Mutating an antibody against an HMA domain

The surface this antibody Fv covers is a helical stretch and its neighbouring loops on an HMA domain-containing protein from the Microgenomates group. It presents small and nonpolar side chains alongside polar and positively charged ones. All structures and binding outcomes here are computational predictions, and none was measured in an experiment.

The target sequence: MTTIIKLSNLTCPACQKVTQNRIGKISGVTEVKVDLVSGKAEINAGRVINNEEVTAALQGTPYQIV

The starting antibody: VH: QVQLQESGPGLVEPSGTLSLTCAVSGGSINSDYWWTWVRQTPGTGLEWIGEIDVNGTTDYNPSLKSRVTISVDKSKNQFSLKLSSVIAADTAAYYCARQVADTLPLDYWGQGTLVTVSS VL: DIQMTQSPSSLSASVGDRVSITCRASQNIFNLLNWYQQKPGKAPKLLINAASTLQSGVPSRVSGSGSGTDFTLTISSLQSEDFATYYCQQYYSSPFTFGQGTKVEIK

A model of the two together, with the target as the first chain:
Amino acid sequence: MTTIIKLSNLTCPACQKVTQNRIGKISGVTEVKVDLVSGKAEINAGRVINNEEVTAALQGTPYQIV
Amino acid sequence: QVQLQESGPGLVEPSGTLSLTCAVSGGSINSDYWWTWVRQTPGTGLEWIGEIDVNGTTDYNPSLKSRVTISVDKSKNQFSLKLSSVIAADTAAYYCARQVADTLPLDYWGQGTLVTVSS
Amino acid sequence: DIQMTQSPSSLSASVGDRVSITCRASQNIFNLLNWYQQKPGKAPKLLINAASTLQSGVPSRVSGSGSGTDFTLTISSLQSEDFATYYCQQYYSSPFTFGQGTKVEIK
Repeated sequence: MTTIIKLSNLTCPACQKVTQNRIGKISGVTEVKVDLVSGKAEINAGRVINNEEVTAALQGTPYQIV
Repeated sequence: QVQLQESGPGLVEPSGTLSLTCAVSGGSINSDYWWTWVRQTPGTGLEWIGEIDVNGTTDYNPSLKSRVTISVDKSKNQFSLKLSSVIAADTAAYYCARQVADTLPLDYWGQGTLVTVSS
Repeated sequence: DIQMTQSPSSLSASVGDRVSITCRASQNIFNLLNWYQQKPGKAPKLLINAASTLQSGVPSRVSGSGSGTDFTLTISSLQSEDFATYYCQQYYSSPFTFGQGTKVEIK
């Protein structure tokens, strides 16, 4: 299952890694690819990942679903 | 306890290449961290040079990008800095540091090594 | 590049004084700011991550506040070991720039 979302405020490779690592800790996620240019996050998982789970994983950061 | 230690020549001739190695002990070069070089000129502030992750992905200060190469050697648990075509303004204390990938602070620093660009 | 401007450049204070150091970013950096302490001849030491989160082992008299463009490091009761230079660093966008530093001198 692939979920595609768009994130705000991705401005550097380290910032990309923060978002990939945090989203990757969501239960059932197998791979996260974040593209700095587009701001898209491609989330591969054994289930559908909903927006609320992503928001919770990014709590305390400026990175938000747009 | 993680420790970082810089090594390399303390004197480099103008137009030459500054080459430093950071040895990491008490911890591993892995995906939890970025590995960072920072320099400090005498009497001035700190300048971020760039960083590298375990996979070789780099991010360089644009002001130095044309002259800088950062490399990682996972088997030796080391990462390195090369700065080419050095000038007097490159005289500085050079620090290696570890950046926590999840929160992005530089939580451990080496003790620093002074590199002088002089004939 | 995001410019980080610290003020004051230096200050002198007595043991027990409350001191504050400010850091201003040239654009919104949210809370993505670190504070470091550097003593003469030593590497910087991380004090605060994310504007306000104290590192383990940092005394509770040290605190950070602010968001957006304006940030403050406060030492509520200055001790002799707080003599140092303090630097802010933004990590919102590379290059991850530092402030010019604030030297705290103990009278």

Heavy-chain residues carry the prefix H:, light-chain residues L:, and target residues none. Numbering runs sequentially along each chain. Each design is made from, and compared with, the best so far, called the reference. Initially this is the starting antibody.

We begin with leucine in place of H:Asp59, a CDR-H2 residue that packs against Pro13. The calculation strongly disfavors it, and no reliable pose emerges. Leucine might seem a natural partner for proline, but the aspartate's charge or smaller size may matter more.

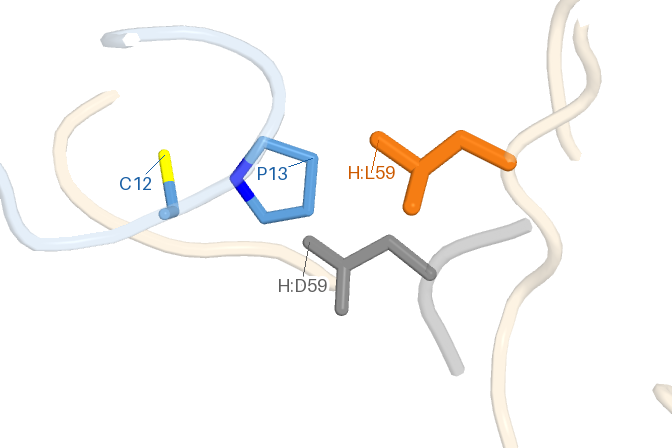
Leucine in place of H:Asp59 near Cys12 and Pro13, with the old side chain gray, the new one orange and target residues blue. These views use one predicted model apiece and draw its polar contacts as dashes; the text follows the consensus of the predictions, so the two can differ.

The next design puts arginine in place of both L:Phe30, which rests on Asn9 and Pro62 from CDR-L1, and L:Ser93, which grazes Thr11 from CDR-L3. Predicted binding is greatly reduced. The model cannot place the antibody confidently. A flexible, charged chain is plausibly a poor substitute for a ring against proline, though either mutation could be responsible.

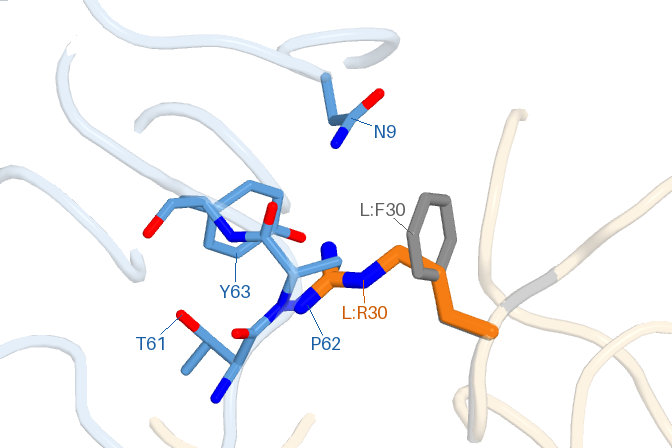
Arginine in place of L:Phe30, laid onto the reference pose, with Asn9, Thr61, Pro62 and Tyr63.

Now take phenylalanine in place of H:Ala101, with threonine in place of L:Tyr92. The alanine, in CDR-H3, lies against Lys17. The tyrosine, in CDR-L3, hydrogen-bonds to Asn9 and meets Thr11 through both packing and a backbone hydrogen bond. This pair is predicted to be very harmful, leaving no dependable pose. Crowding near Lys17 and lost packing at Thr11 are both possible causes.

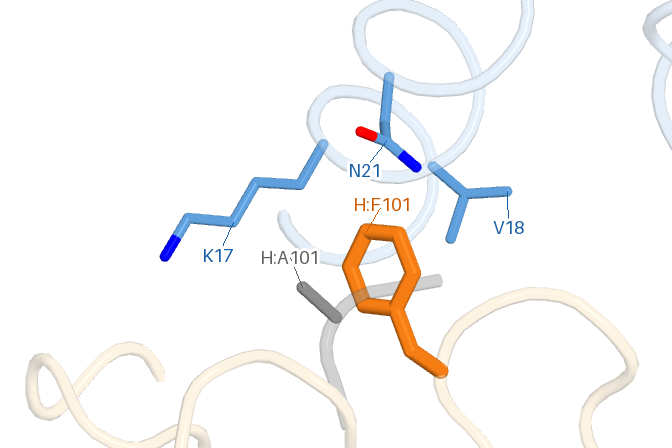
Phenylalanine in place of H:Ala101, with Lys17, Val18 and Asn21.

Valine in place of L:Phe30 comes with glutamine in place of L:Ser93, changing the residues over Asn9 and Pro62 and beside Thr11. By the model, this design is much less likely to bind. Its placement is uncertain. Valine is nonpolar but may be too short to span both of the ring's partners, and the glutamine's share is unknown.

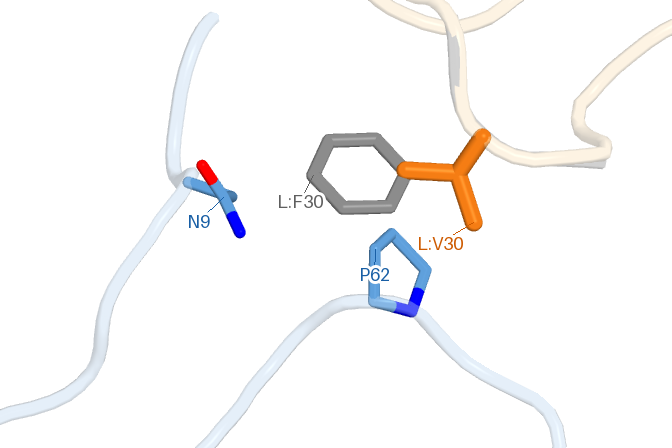
Valine in place of L:Phe30, laid onto the reference pose, with Asn9 and Pro62.

Threonine in place of L:Ser94 alters a CDR-L3 residue that only brushes Cys12. Predicted binding is essentially unchanged, and the reference stays. Threonine makes the same faint contact, so its extra methyl group seems to find room but little to do.

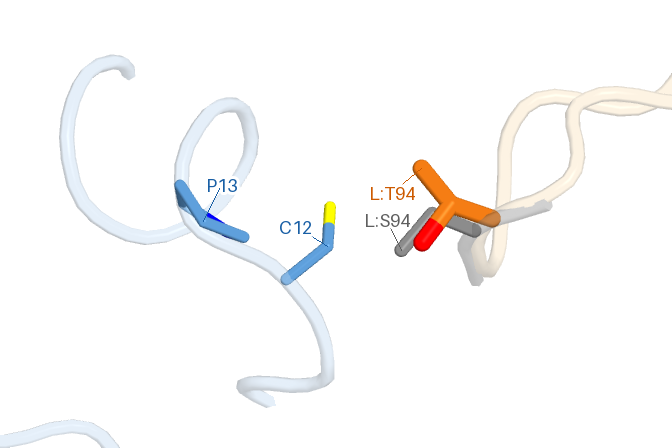
Threonine in place of L:Ser94, with Cys12 and Pro13.

Proline in place of H:Glu51 changes a CDR-H2 residue in marginal contact with Ala14. A far weaker binder is expected, and no convincing pose is found. So slight a contact hardly explains this. Proline restricts the backbone and lacks an amide hydrogen, so it may distort the antibody itself.

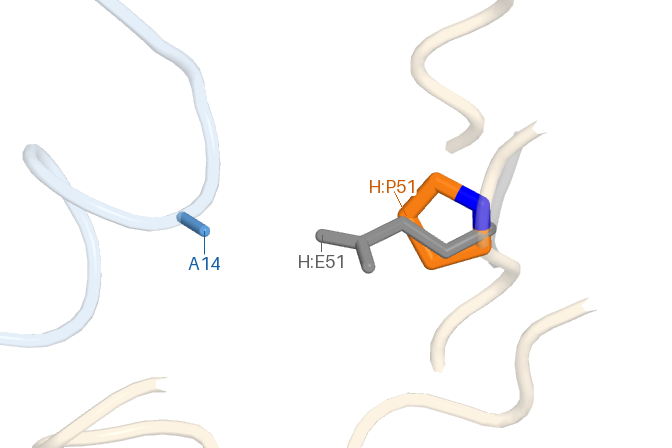
Proline in place of H:Glu51, laid onto the reference pose, with Ala14.

Next comes isoleucine in place of H:Leu104, which packs on Ala14 and Val18 from CDR-H3, together with glutamine in place of L:Ser94, at the edge of Cys12. The calculation disfavors the combination. Isoleucine keeps only Val18, while glutamine reaches Ala14. Salt bridges appear from H:Asp32 to Lys25 and from H:Glu51 and H:Asp59 to Lys17, but packing is lost between H:Trp34 and Pro13, H:Ala101 and Lys17, and L:Phe96 and Cys12. The new charge pairs apparently cannot make up for a looser fit.

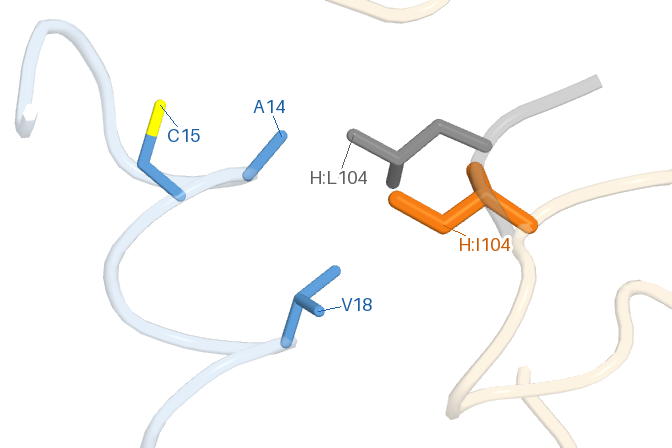
Isoleucine in place of H:Leu104, with Ala14, Cys15 and Val18.

Valine in place of H:Trp34 replaces a CDR-H1 ring lying across Pro13, Ala14 and Lys17. Predicted binding falls sharply. No trustworthy pose remains, probably because valine cannot cover the stretch of helix that the broad indole does.

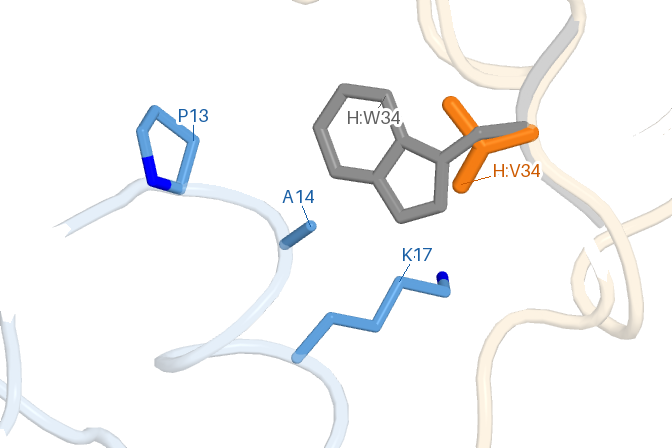
Valine in place of H:Trp34, laid onto the reference pose, with Pro13, Ala14 and Lys17.

Another design combines isoleucine in place of L:Phe30 with serine in place of L:Tyr92, the rings that together cover Asn9, Thr11 and Pro62. It is heavily disfavored by the calculation, which settles on no clear pose. Removing both rings likely strips much of the packing from the target's loops.

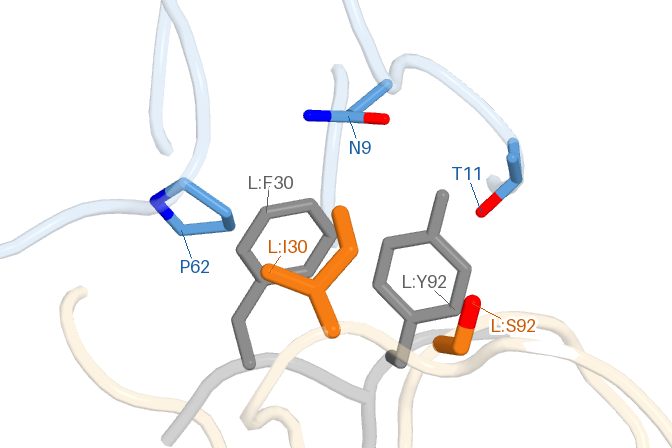
Serine in place of L:Tyr92 and isoleucine in place of L:Phe30, with Asn9, Thr11 and Pro62.

Leucine in place of L:Phe30, over Asn9 and Pro62, is paired with glycine in place of L:Ser94, beside Cys12. The model rates this design less likely to bind, without a secure pose. Leucine may imitate a flat ring imperfectly, or glycine may loosen CDR-L3.

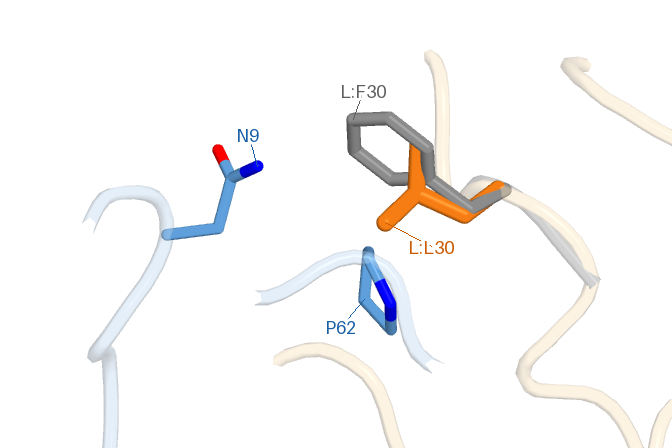
Leucine in place of L:Phe30, laid onto the reference pose, with Asn9 and Pro62.

Consider glutamate in place of H:Asp102, the CDR-H3 residue salt-bridged to Arg22, plus tyrosine in place of L:Phe30, on Asn9 and Pro62. Together they are predicted to be severely harmful, and the pose is unresolved. Both mutations are conservative, yet a longer acid could misalign the bridge, or an added hydroxyl could fit badly.

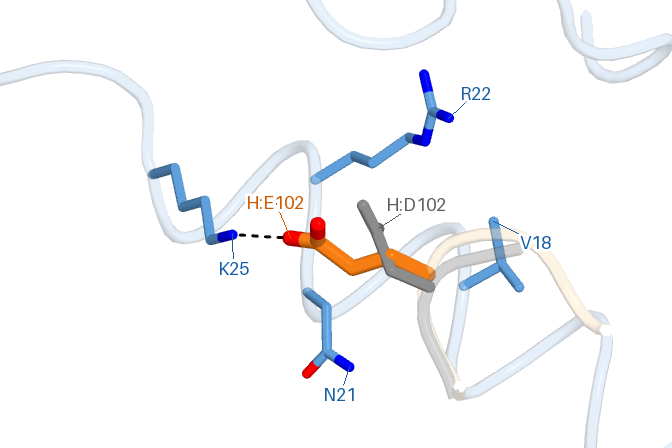
Glutamate in place of H:Asp102, with Val18, Asn21, Arg22 and Lys25.

Threonine in place of L:Tyr92, the partner of Asn9 and Thr11, now appears alone. Predicted binding is much reduced, with no firm pose. A short hydroxyl-bearing side chain seems unable to replace the ring. This mutation could account for the earlier loss alongside phenylalanine in place of H:Ala101, whose own effect remains unknown.

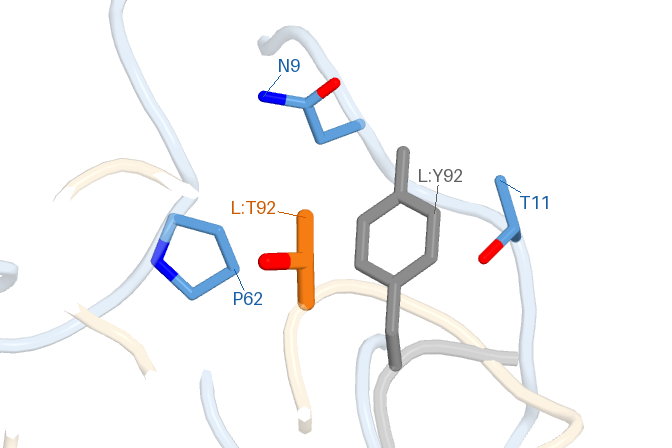
Threonine in place of L:Tyr92, with Asn9, Thr11 and Pro62.

Isoleucine in place of H:Leu104, the contact for Ala14 and Val18, is also tried alone. This is expected to be a much weaker binder, and the model finds no reliable placement. The two side chains are isomers, so branching closer to the backbone probably spoils the fit. The earlier pairing with glutamine fared less badly, perhaps because glutamine took over the Ala14 contact.

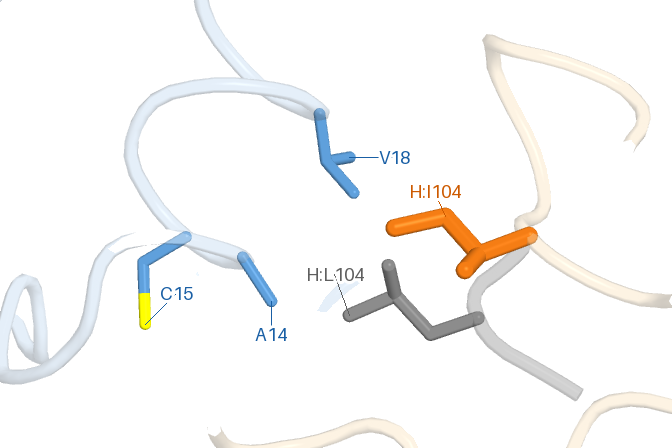
Isoleucine in place of H:Leu104, with Ala14, Cys15 and Val18.

Within CDR-L3, leucine in place of L:Tyr92, at Asn9 and Thr11, joins tyrosine in place of L:Phe96, which packs on Cys12 and Ala14. The pair is predicted to be harmful and yields no dependable pose. Losing one ring or adding a hydroxyl to the other, against a nonpolar patch, could each explain it.

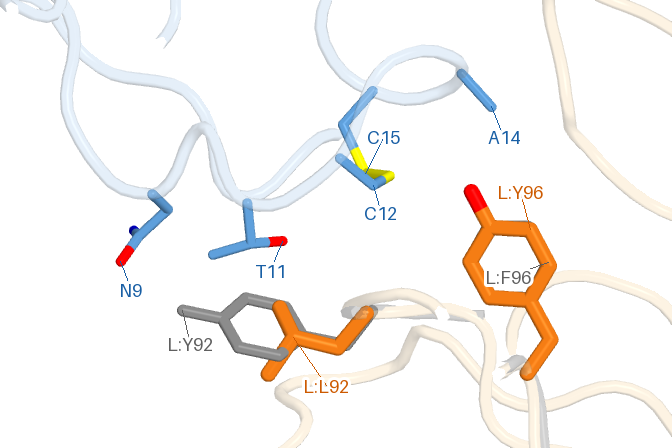
Leucine in place of L:Tyr92 and tyrosine in place of L:Phe96, laid onto the reference pose, with Asn9, Thr11, Cys12, Ala14 and Cys15.

Lysine in place of H:Gln99, a CDR-H3 residue just grazing Ala14, accompanies phenylalanine in place of L:Tyr92, again at Asn9 and Thr11. Predicted binding is improved, and both mutations enter the reference. Lysine still only grazes Ala14. Phenylalanine gives up the hydrogen bond to Asn9, keeps the backbone bond to Thr11, and packs on Asn9, Thr11 and Pro62. This suggests the ring matters more than its hydroxyl, although neither mutation can be credited alone.

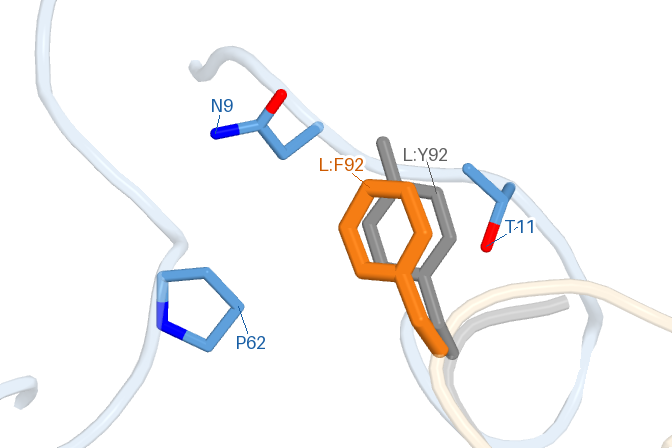
Phenylalanine in place of L:Tyr92, with Asn9, Thr11 and Pro62.

In CDR-H2, aspartate in place of H:Asn55, which has no steady target contact, comes with isoleucine in place of H:Thr57, which lightly touches Pro13. The calculation favors this design, making it the reference. The aspartate stays out of steady contact and the isoleucine's touch remains light, so contacts do not explain the gain. Added negative charge near a basic helix, or more nonpolar surface beside proline, might contribute.

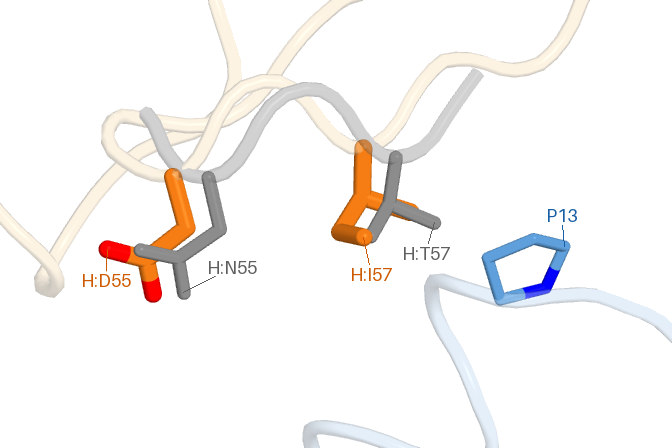
Isoleucine in place of H:Thr57 and aspartate in place of H:Asn55, with Pro13.

Aspartate in place of H:Ser31 changes a CDR-H1 residue whose backbone hydrogen-bonds to Lys17. The mutation is predicted to be helpful and is kept. The new aspartate has no lasting target contact, and H:Ala101 stops packing on Lys17. However, neighbouring H:Asp32 gains a salt bridge to Lys17 and a hydrogen bond to Asn21. The benefit therefore looks indirect, perhaps through a shift of the loop.

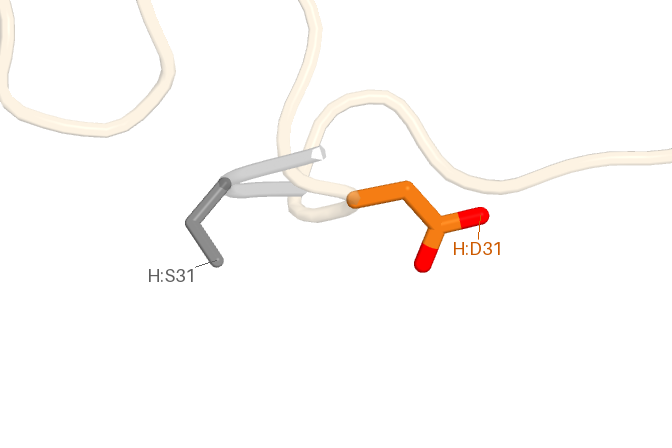
Aspartate in place of H:Ser31, with the old binder laid onto the new pose and no target residue close enough to draw.

This design is the best overall, carrying H:Asp31, H:Asp55, H:Ile57, H:Lys99 and L:Phe92. It is expected to be a far stronger binder than the starting antibody, although its modelled interface is only moderately confident.

The final antibody: VH: QVQLQESGPGLVEPSGTLSLTCAVSGGSINDDYWWTWVRQTPGTGLEWIGEIDVDGITDYNPSLKSRVTISVDKSKNQFSLKLSSVIAADTAAYYCARKVADTLPLDYWGQGTLVTVSS VL: DIQMTQSPSSLSASVGDRVSITCRASQNIFNLLNWYQQKPGKAPKLLINAASTLQSGVPSRVSGSGSGTDFTLTISSLQSEDFATYYCQQYFSSPFTFGQGTKVEIK

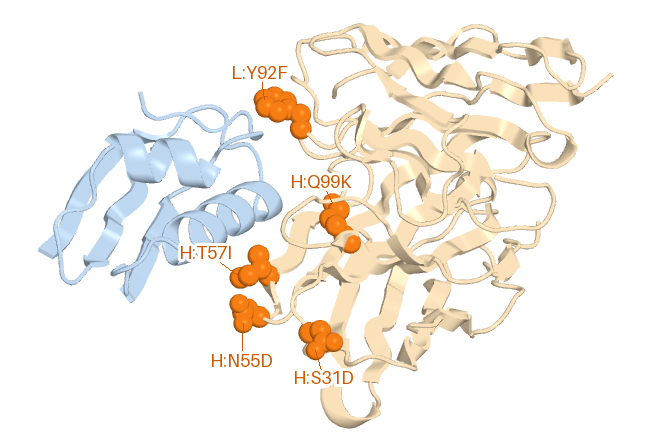
The final complex, with the target pale blue, the binder pale orange and side chains that differ from the start as orange spheres.

On the target's helix, the predictions favor closely fitted packing: a broad ring at H:Trp34 over Pro13, Ala14 and Lys17, and leucine at H:Leu104 against Ala14 and Val18. H:Ile57 and H:Asp59 also pack on Pro13 in the final model. The basic residues are met by acids, with H:Asp32 and H:Asp53 bridging to Lys17 and H:Asp102 to Arg22. Over the loops, the predictions favor aromatic rings, with L:Phe30 and L:Phe92 covering Asn9, Thr11 and Pro62, and L:Phe96 on Cys12. L:Leu32 adds packing on Pro62. Every design that changed L:Phe30 was disfavored, though each carried a second mutation.

The calculations argue against shrinking these rings, against isoleucine in place of H:Leu104, against leucine in place of H:Asp59, and against proline in place of H:Glu51. They favor keeping the packed centre intact while adjusting the residues around it.